Interviewer: The target is a Bacillus protein containing an intracellular proteinase inhibitor BsuPI domain: MENQEVVLSVDAIQEPEQIKFNMSLKNQSERAVEFQFSTGQKFELVVYDSDNKERYRYSKDKMFTQAFQNMTLEPGETYDFSDVWKEVPEPGTYEVKVTFKGKAENLKQVQAVQEFEVK

The starting design is a 73-residue minibinder: SVRARLLRRLRLLNAGKGPGGRTEVSLEDMARDGLLVPPAEFRELLIEAGLPPARVREYAAIYADFIEFYRRQ

The two are predicted to dock like this:
């Protein structure tokens, strides 16, 4: 079985006063994938420092809408989304982990992990 | 009133509608908008807005932690 029917990627971009995260979810298969969400939280994003300490979390201090939603990702289609960590931490190596919260039949939870440097 | 404005916002959240079409509401934005009440009252408003019991527990806990941190500022 292919483990890459749907692929999530994340790119961290350091800006003068923040770190921007650009995510892309792509359906690489030949069939439509329907994701179901139980709340308005479509993803989670967590940043860890080199000591594996959590430094940022997208969902912190947030409440989400409580309506069930569906999203269909057609063959070859990409869903782009982003988040911003509104500070720049001390220079060093960090790790961002993104989990897509949509659930689809016969599909493992979609995640991305990426190391990035802060200068 | 603050209570009425907050209850209206929580009812919209429960109905799947966020401010400006967003699917989330940040507690920092609520604080900037002057929409803070004591934690016990917030829990009552979550219930009154009709949120499911699991969400009431989750969001009441998040709010209580936020208020504790916020008041230390």
């Amino acid at each position: 079985m292919e483990n890459q029917e749907v692929v999530l990627s994340v790119d961290a971009i350091q800006e003068p006063e923040q770190i921007k995260f650009n995510m892309s979810l792509k359906n690489q298969s030949e069939r439509a994938v329907e994701f179901q969400f139980s709340t308005g939280q479509k993803f989670e994003l967590v940043v860890y420092d080199s000591d594996n300490k959590e430094r940022y979390r997208y969902s912190k201090d947030k409440m989400f809408t409580q309506a069930f939603q569906n999203m269909t990702l057609e063959p070859g289609e990409t869903y782009d989304f982003s988040d911003v960590w509104k500070e720049v931490p001390e220079p060093g190596t960090y790790e961002v982990k993104v989990t897509f919260k949509g659930k689809a039949e016969n599909l493992k939870q979609v995640q991305a992990v990426q190391e990035f440097e802060v200068k | 009133s603050v209570r009425a404005r907050l209850l209206r916002r929580l009812r919209l959240l429960n109905a799947g509608k966020g401010p400006g079409g967003r699917t989330e509401v940040s507690l920092e934005d609520m604080a900037r908008d002057g929409l803070l009440v004591p934690p016990a009252e917030f829990r009552e408003l979550l219930i009154e807005a009709g949120l499911p019991p699991a969400r009431v527990r989750e969001y009441a806990a998040i709010y209580a932690d936020f208020i504790e941190f916020y008041r230390r500022q």

How does it sit?

Designer: Every structure and outcome here is computed, not measured. The binder lies along the target's Asp61 to Gln66 stretch, making backbone hydrogen bonds through its own Leu13, Thr23, Val25 and Leu27. Binder Leu10, Leu13, Val25, Phe42 and Tyr59 gather around target Met63.

Interviewer: The first trial is Tyr59 to Trp, in the binder's fourth helix. The tyrosine rests on target Met63 and hydrogen-bonds to Gln66 and the Phe64 backbone. Is the variant a poorer binder?

Designer: Yes, it is predicted to be far poorer, with no reliable placement on the target. The larger ring may fit badly. The start remains the incumbent, our best design so far.

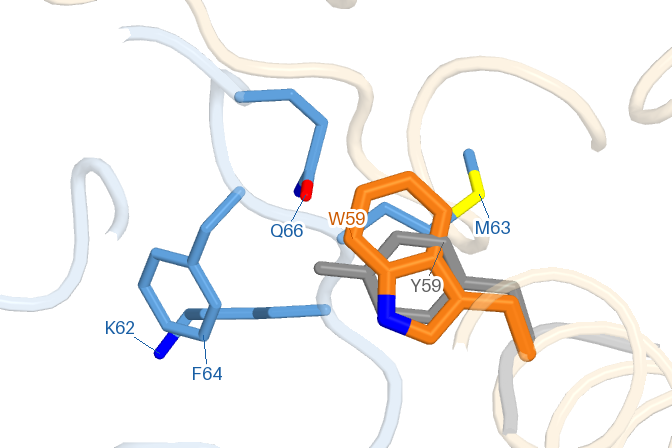
Tyr59 to Trp overlaid on the starting pose, with the old side chain gray, the new orange, and target Lys62, Met63, Phe64 and Gln66 blue. In every panel, a dashed line is a polar contact in that particular model; the description keeps to bonds found in a majority of the models.

Interviewer: Next come Glu24 to Lys, Phe42 to Met and Tyr59 to Phe. Glu24, on the binder's strand, lies against target Lys62 and Phe64, while the other two meet Met63. Is the binder less effective?

Designer: Yes, far less in the prediction, and no convincing complex forms. With three interface residues changed, none can be blamed alone. All are dropped.

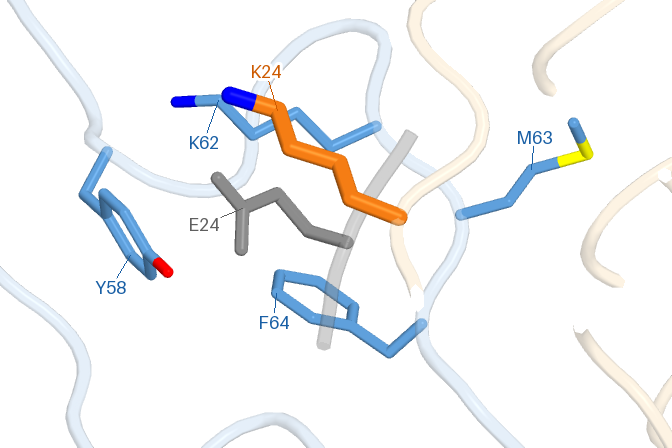
Glu24 to Lys overlaid on the starting pose, near target Tyr58, Lys62, Met63 and Phe64.

Interviewer: Binder Phe66, in the fourth helix, leans on target Asp61. If we make Phe66 to Trp, do we lose affinity?

Designer: No, we gain predicted affinity, and this becomes the incumbent. The tryptophan only grazes Asp61, so the contacts don't explain the gain.

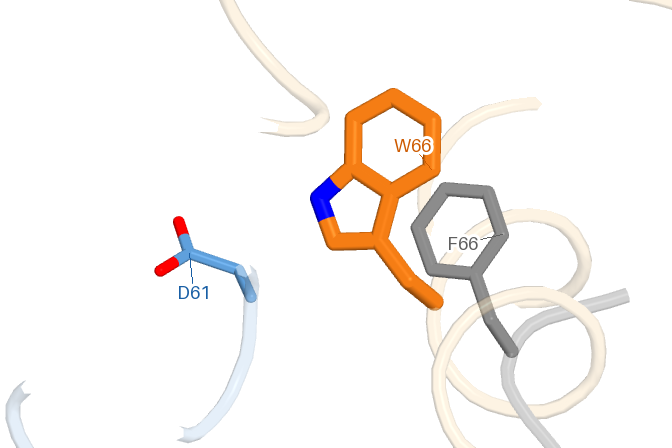
Phe66 to Trp beside target Asp61.

Interviewer: Leu13, in the binder's first helix, contacts target Met63, Phe64 and Thr65, and pairs backbones with Gln66. What does Leu13 to Gln do to binding strength?

Designer: Computed strength drops sharply, leaving no dependable pose. A polar amide probably suits this greasy patch poorly. Leu13 stays.

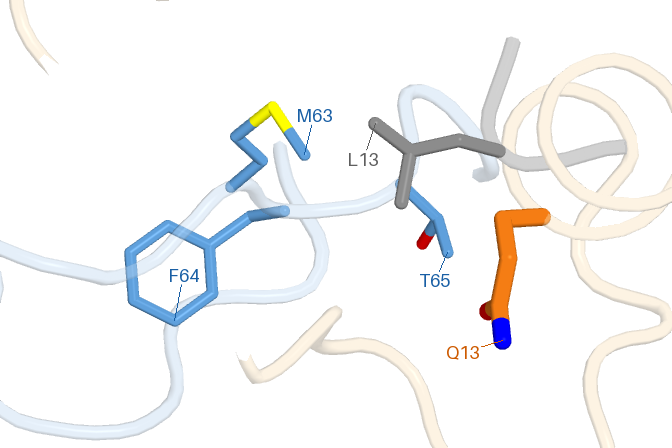
Leu13 to Gln beside target Met63, Phe64 and Thr65.

Interviewer: In the binder's fourth helix, Trp66 grazes target Asp61 and Phe69 has no steady partner. Would Trp66 to Phe with Phe69 to Arg compromise the hold?

Designer: Unlikely; the modelled hold tightens, and both carry forward. Phe66 leans on Asp61 again, and Arg69 forms a salt bridge with that aspartate, despite target Lys60 nearby. Only Arg69 now differs from the start, so the charge pairing plausibly explains the advance.

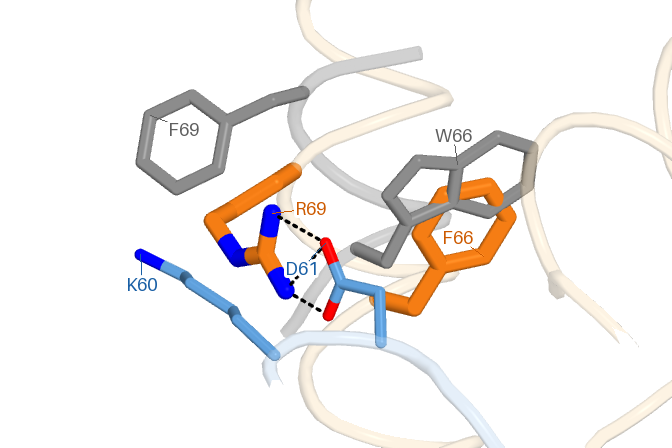
Phe69 to Arg and Trp66 to Phe beside target Lys60 and Asp61.

Interviewer: Binder loop residue Arg22 just brushes target Thr65. Before I order Arg22 to Trp, does it hurt binding?

Designer: Yes, predicted binding suffers, so Arg22 stays. Tryptophan touches Thr65 just as lightly. Binder Glu24 gains contacts, but Leu10 leaves target Met63 and Thr23 loses its hydrogen bond to target Gly40, suggesting a shifted fit.

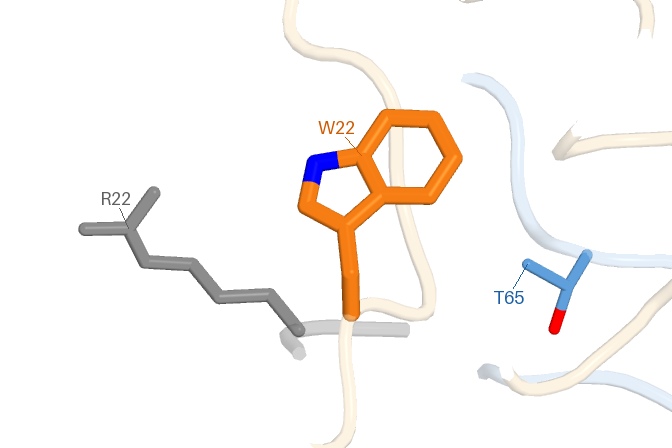
Arg22 to Trp beside target Thr65.

Interviewer: Now Leu13 to Val, Ile62 to Val and Phe66 to Leu. Leu13 covers the target's Met63 patch, Ile62 skims target Asp61 and Lys62, and Phe66 meets Asp61. Is this a poorer binder?

Designer: Yes, far poorer by prediction, without a credible pose. Shrinking three side chains may remove too much packing. The incumbent stands.

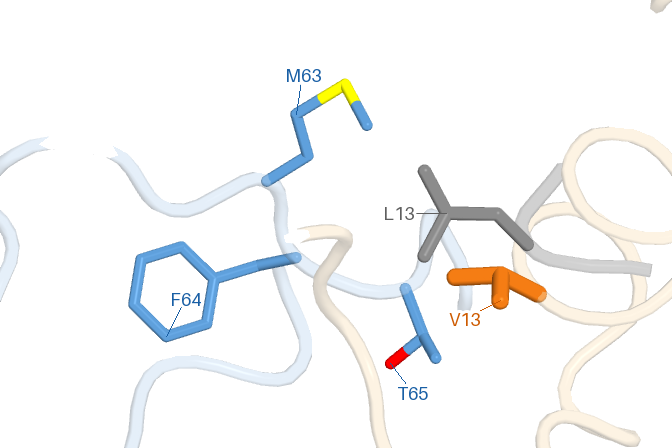
Leu13 to Val overlaid on the incumbent's pose, near target Met63, Phe64 and Thr65.

Interviewer: Binder loop residue Gly16 skims target Thr65, Gln66 and Ala67, while Arg69 pairs with Asp61. Do Gly16 to Leu and Arg69 to His make the binder less effective?

Designer: Yes, less effective in the model, and neither is kept. Leu16 reaches Ala67, but His69 lacks the salt bridge, and binder Leu10 and Leu13 lose contacts. Either edit could be responsible.

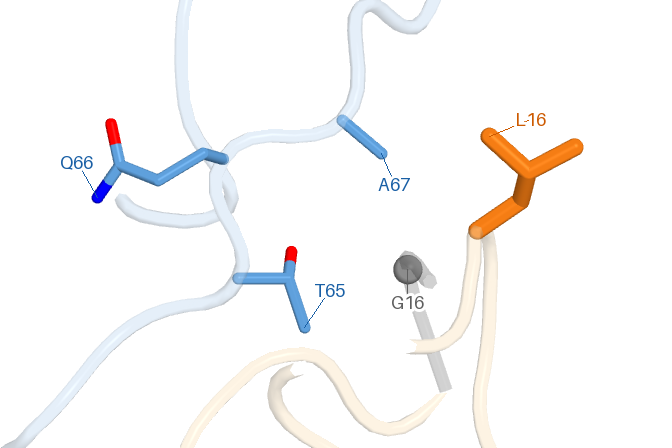
Gly16 to Leu beside target Thr65, Gln66 and Ala67.

Interviewer: Leu27, in the binder's second helix, pairs backbones with target Asp61 and lies against it and Met63. Binder Phe66 also meets Asp61. With Leu27 to Glu and Phe66 to Met, do we lose affinity?

Designer: Yes, predicted affinity falls steeply, and the placement becomes uncertain. Glutamate could repel Asp61, though its effect isn't isolated. Both are discarded.

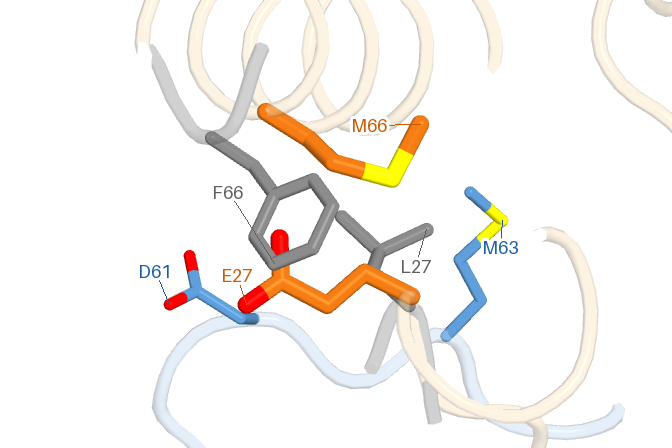
Leu27 to Glu and Phe66 to Met beside target Asp61 and Met63.

Interviewer: Ile62, in the binder's fourth helix, hardly reaches target Asp61 and Lys62. How does Ile62 to Lys affect binding strength?

Designer: Computed strength increases, giving a new incumbent. The lysine hydrogen-bonds to the backbones of target Ser59 and Lys62 and lies along Lys60. Its long chain probably delivers an amine to carbonyls that isoleucine cannot bond with.

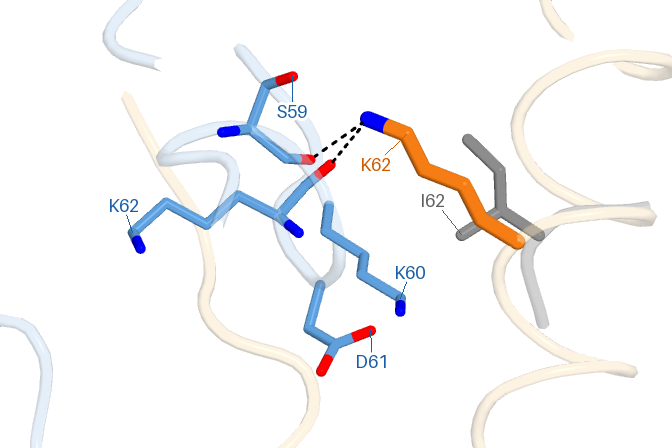
Ile62 to Lys beside target Ser59, Lys60, Asp61 and Lys62.

Interviewer: Binder Leu13 still spans target Met63 to Gln66. Would Leu13 to Phe compromise the hold?

Designer: Yes, the expected hold weakens, so leucine stays. The ring still contacts Met63, Phe64 and Thr65, but the backbone bond to Gln66 goes, and binder Leu10 leaves Met63. Extra bulk may push the helix out of place.

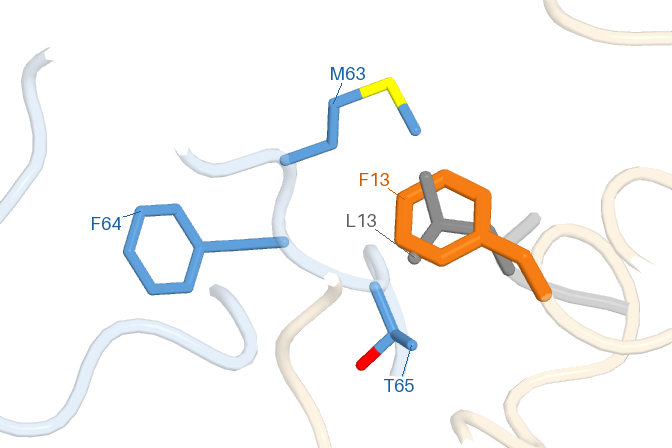
Leu13 to Phe beside target Met63, Phe64 and Thr65.

Interviewer: Binder Gly16 skims the target's Thr65 to Ala67 loop, and Tyr59 engages target Met63, Phe64 and Gln66. Before I order Gly16 to Glu with Tyr59 to Trp, do they hurt?

Designer: Yes, predicted binding suffers, and neither is kept. Glu16 reaches Ala67, while Trp59 touches the tyrosine's partners without its hydrogen bonds. Binder Leu10 and Leu27 come off Met63, which could reflect crowding, though either edit may contribute.

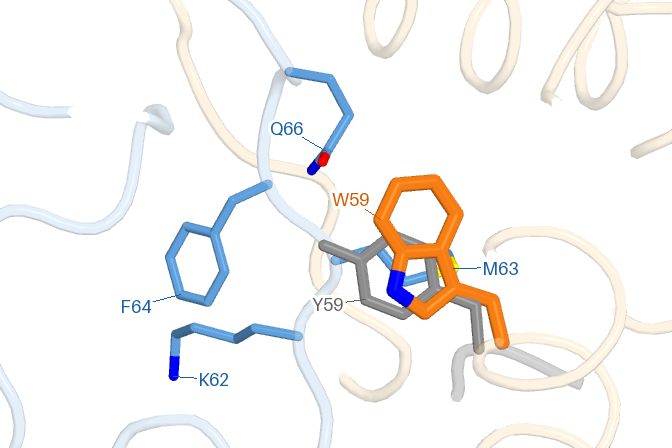
Tyr59 to Trp beside target Lys62, Met63, Phe64 and Gln66.

Interviewer: Next are Asn14 to Arg, Gly18 to Leu and Leu27 to Phe. Asn14 in the first helix brushes target Gln66, Gly18 in the loop brushes Thr65, and Leu27 meets Asp61 and Met63. Is this a poorer binder?

Designer: No, it is predicted to be better, and all three join the incumbent. Arg14 stays peripheral, Leu18 settles against Thr65, and Phe27 keeps the leucine's contacts. Binder Glu24 gains a salt bridge to target Lys62. Added nonpolar surface may help, but no single edit earns the credit.

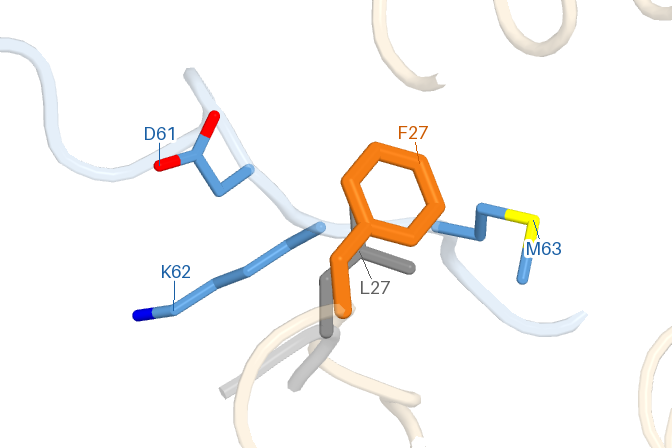
Leu27 to Phe beside target Asp61, Lys62 and Met63.

Interviewer: Binder Arg14 only brushes target Gln66. Does Arg14 to Val make the binder less effective?

Designer: No, it is about equally effective in the model. Valine lightly touches target Gln66 and Ala67, suggesting that this side chain matters little. The incumbent keeps Arg14.

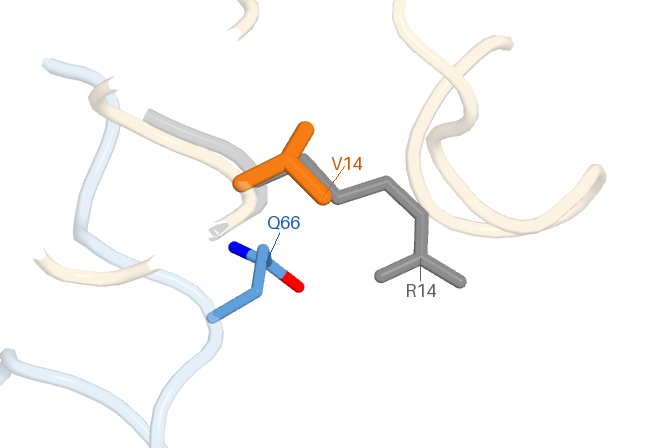
Arg14 to Val beside target Gln66.

Interviewer: Binder Tyr59 rests on target Met63 and hydrogen-bonds to Phe64 and Gln66. If we make Tyr59 to Phe alone, do we lose affinity?

Designer: No, predicted affinity is roughly kept. Phenylalanine retains the Met63 contact without the hydrogen bonds, so the hydroxyl seems dispensable in this design. The incumbent is unchanged.

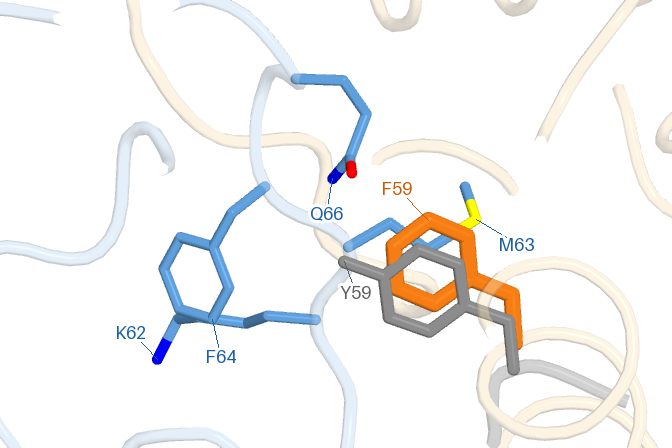
Tyr59 to Phe beside target Lys62, Met63, Phe64 and Gln66.

Interviewer: Binder Glu24 now hydrogen-bonds to target Tyr58, pairs with Lys62 and lies against Phe64, while binder Tyr59 sits as before. What is the impact of Glu24 to Phe with Tyr59 to Leu?

Designer: Computed binding strength is essentially unaffected. Phe24 lies against target Lys62 and Phe64, and Leu59 against Met63. Packing appears to matter more than polar bonds at both positions. Neither edit is adopted.

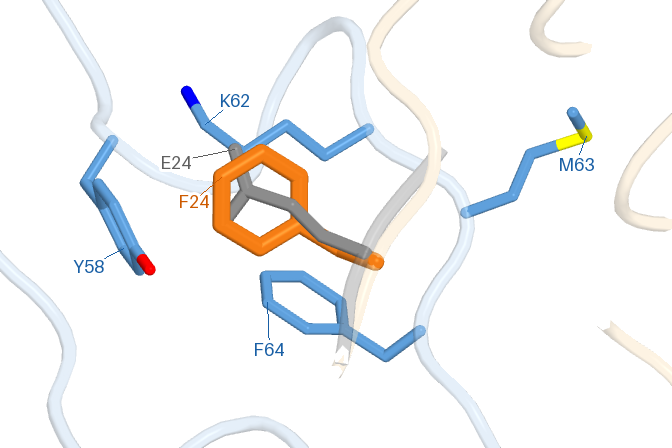
Glu24 to Phe beside target Tyr58, Lys62, Met63 and Phe64.

Interviewer: Binder Phe27 covers target Asp61 and Met63, and binder Lys62 bonds to the target backbone at Ser59 and Lys62. Would Phe27 to Ser with Lys62 to Gln compromise the hold?

Designer: Yes, the modelled hold loosens, and both are dropped. Ser27 hydrogen-bonds to the Asp61 backbone but gives up the ring's packing. Gln62 meets Asp61 and keeps the bond to target Lys62, but loses Ser59. Either loss could matter.

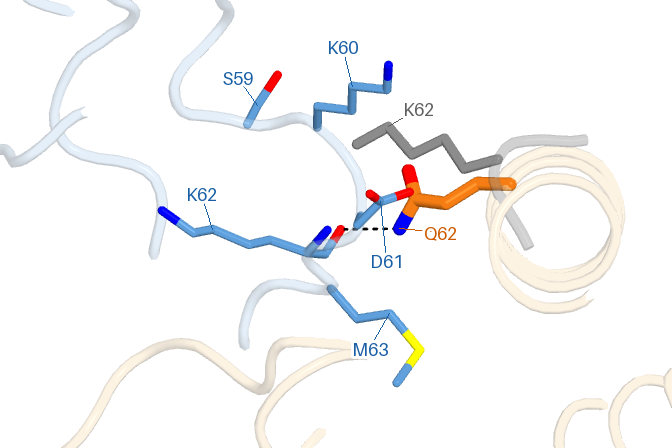
Lys62 to Gln beside target Ser59, Lys60, Asp61, Lys62 and Met63.

Interviewer: Back to binder Leu13, on target Met63, Phe64 and Thr65. Before I order Leu13 to Lys, does it hurt?

Designer: Yes, predicted binding suffers, so Leu13 remains. Lysine touches the same residues and bonds to the Phe64 backbone, but loses the backbone pairing with target Gln66. A charge probably sits uneasily in this nonpolar patch.

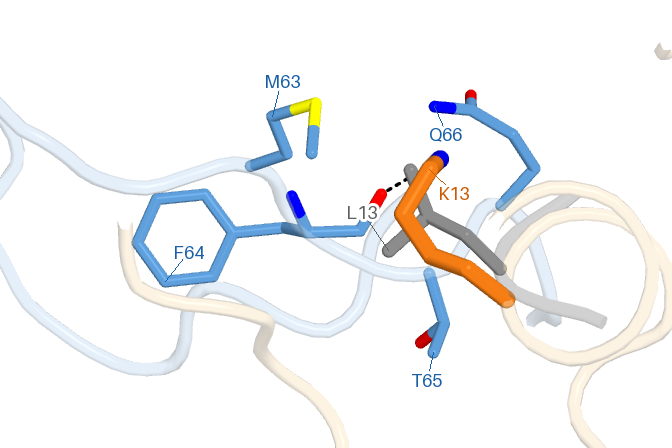
Leu13 to Lys beside target Met63, Phe64, Thr65 and Gln66.

Interviewer: Binder Arg22 has just its glancing contact with target Thr65. Is the Arg22 to Leu variant a poorer binder?

Designer: Yes, far poorer by prediction, with no trustworthy pose, so Arg22 stays. Its contacts don't explain this. Both hydrophobic replacements lose ground, perhaps because arginine supports the loop's shape.

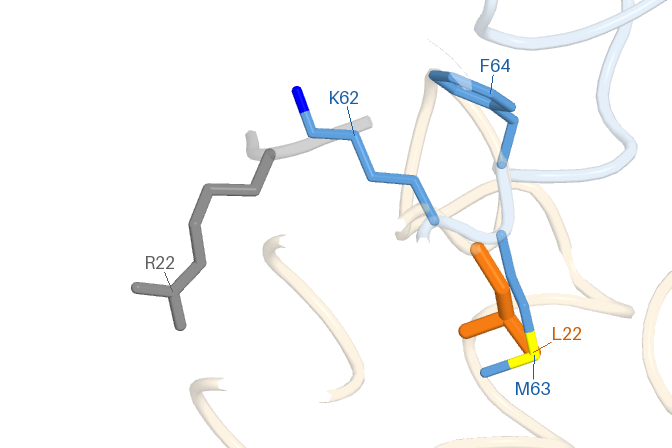
Arg22 to Leu overlaid on the incumbent's pose, with target Lys62, Met63 and Phe64.

Interviewer: Which design is best overall?

Designer: The incumbent carrying Asn14 to Arg, Gly18 to Leu, Leu27 to Phe, Ile62 to Lys and Phe69 to Arg. It is predicted to bind far better than the start, with a confidently modelled interface: SVRARLLRRLRLLRAGKLPGGRTEVSFEDMARDGLLVPPAEFRELLIEAGLPPARVREYAAKYADFIERYRRQ

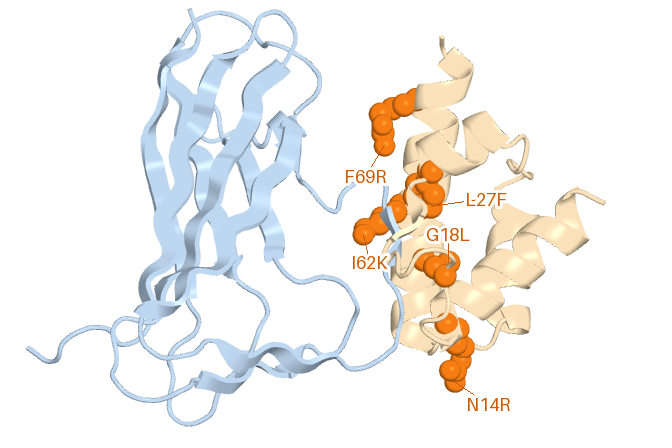
The final complex, with the target pale blue, the binder pale orange and side chains that differ from the start as orange spheres.

Interviewer: So what does this target want from a binder?

Designer: The predictions favor backbone pairing along target Asp61 to Gln66, with nonpolar side chains at binder positions 10, 13, 25, 27, 42 and 59 around Met63. Leucine beats every alternative tried at 13. In the final design, 59 tolerates phenylalanine, or leucine alongside Phe24, and 14 tolerates valine. The predictions also favor binder Lys62 reaching the target backbone, Arg69 pairing with target Asp61, an aromatic ring at 66 and, as a package with Arg14, Leu18 and Phe27.

They disfavor polar or bulkier residues at binder position 13, tryptophan at 59 and hydrophobic replacements for Arg22. Polar residues at 27 and substitutions for Gly16 also look risky, though these appear only in combination with other edits.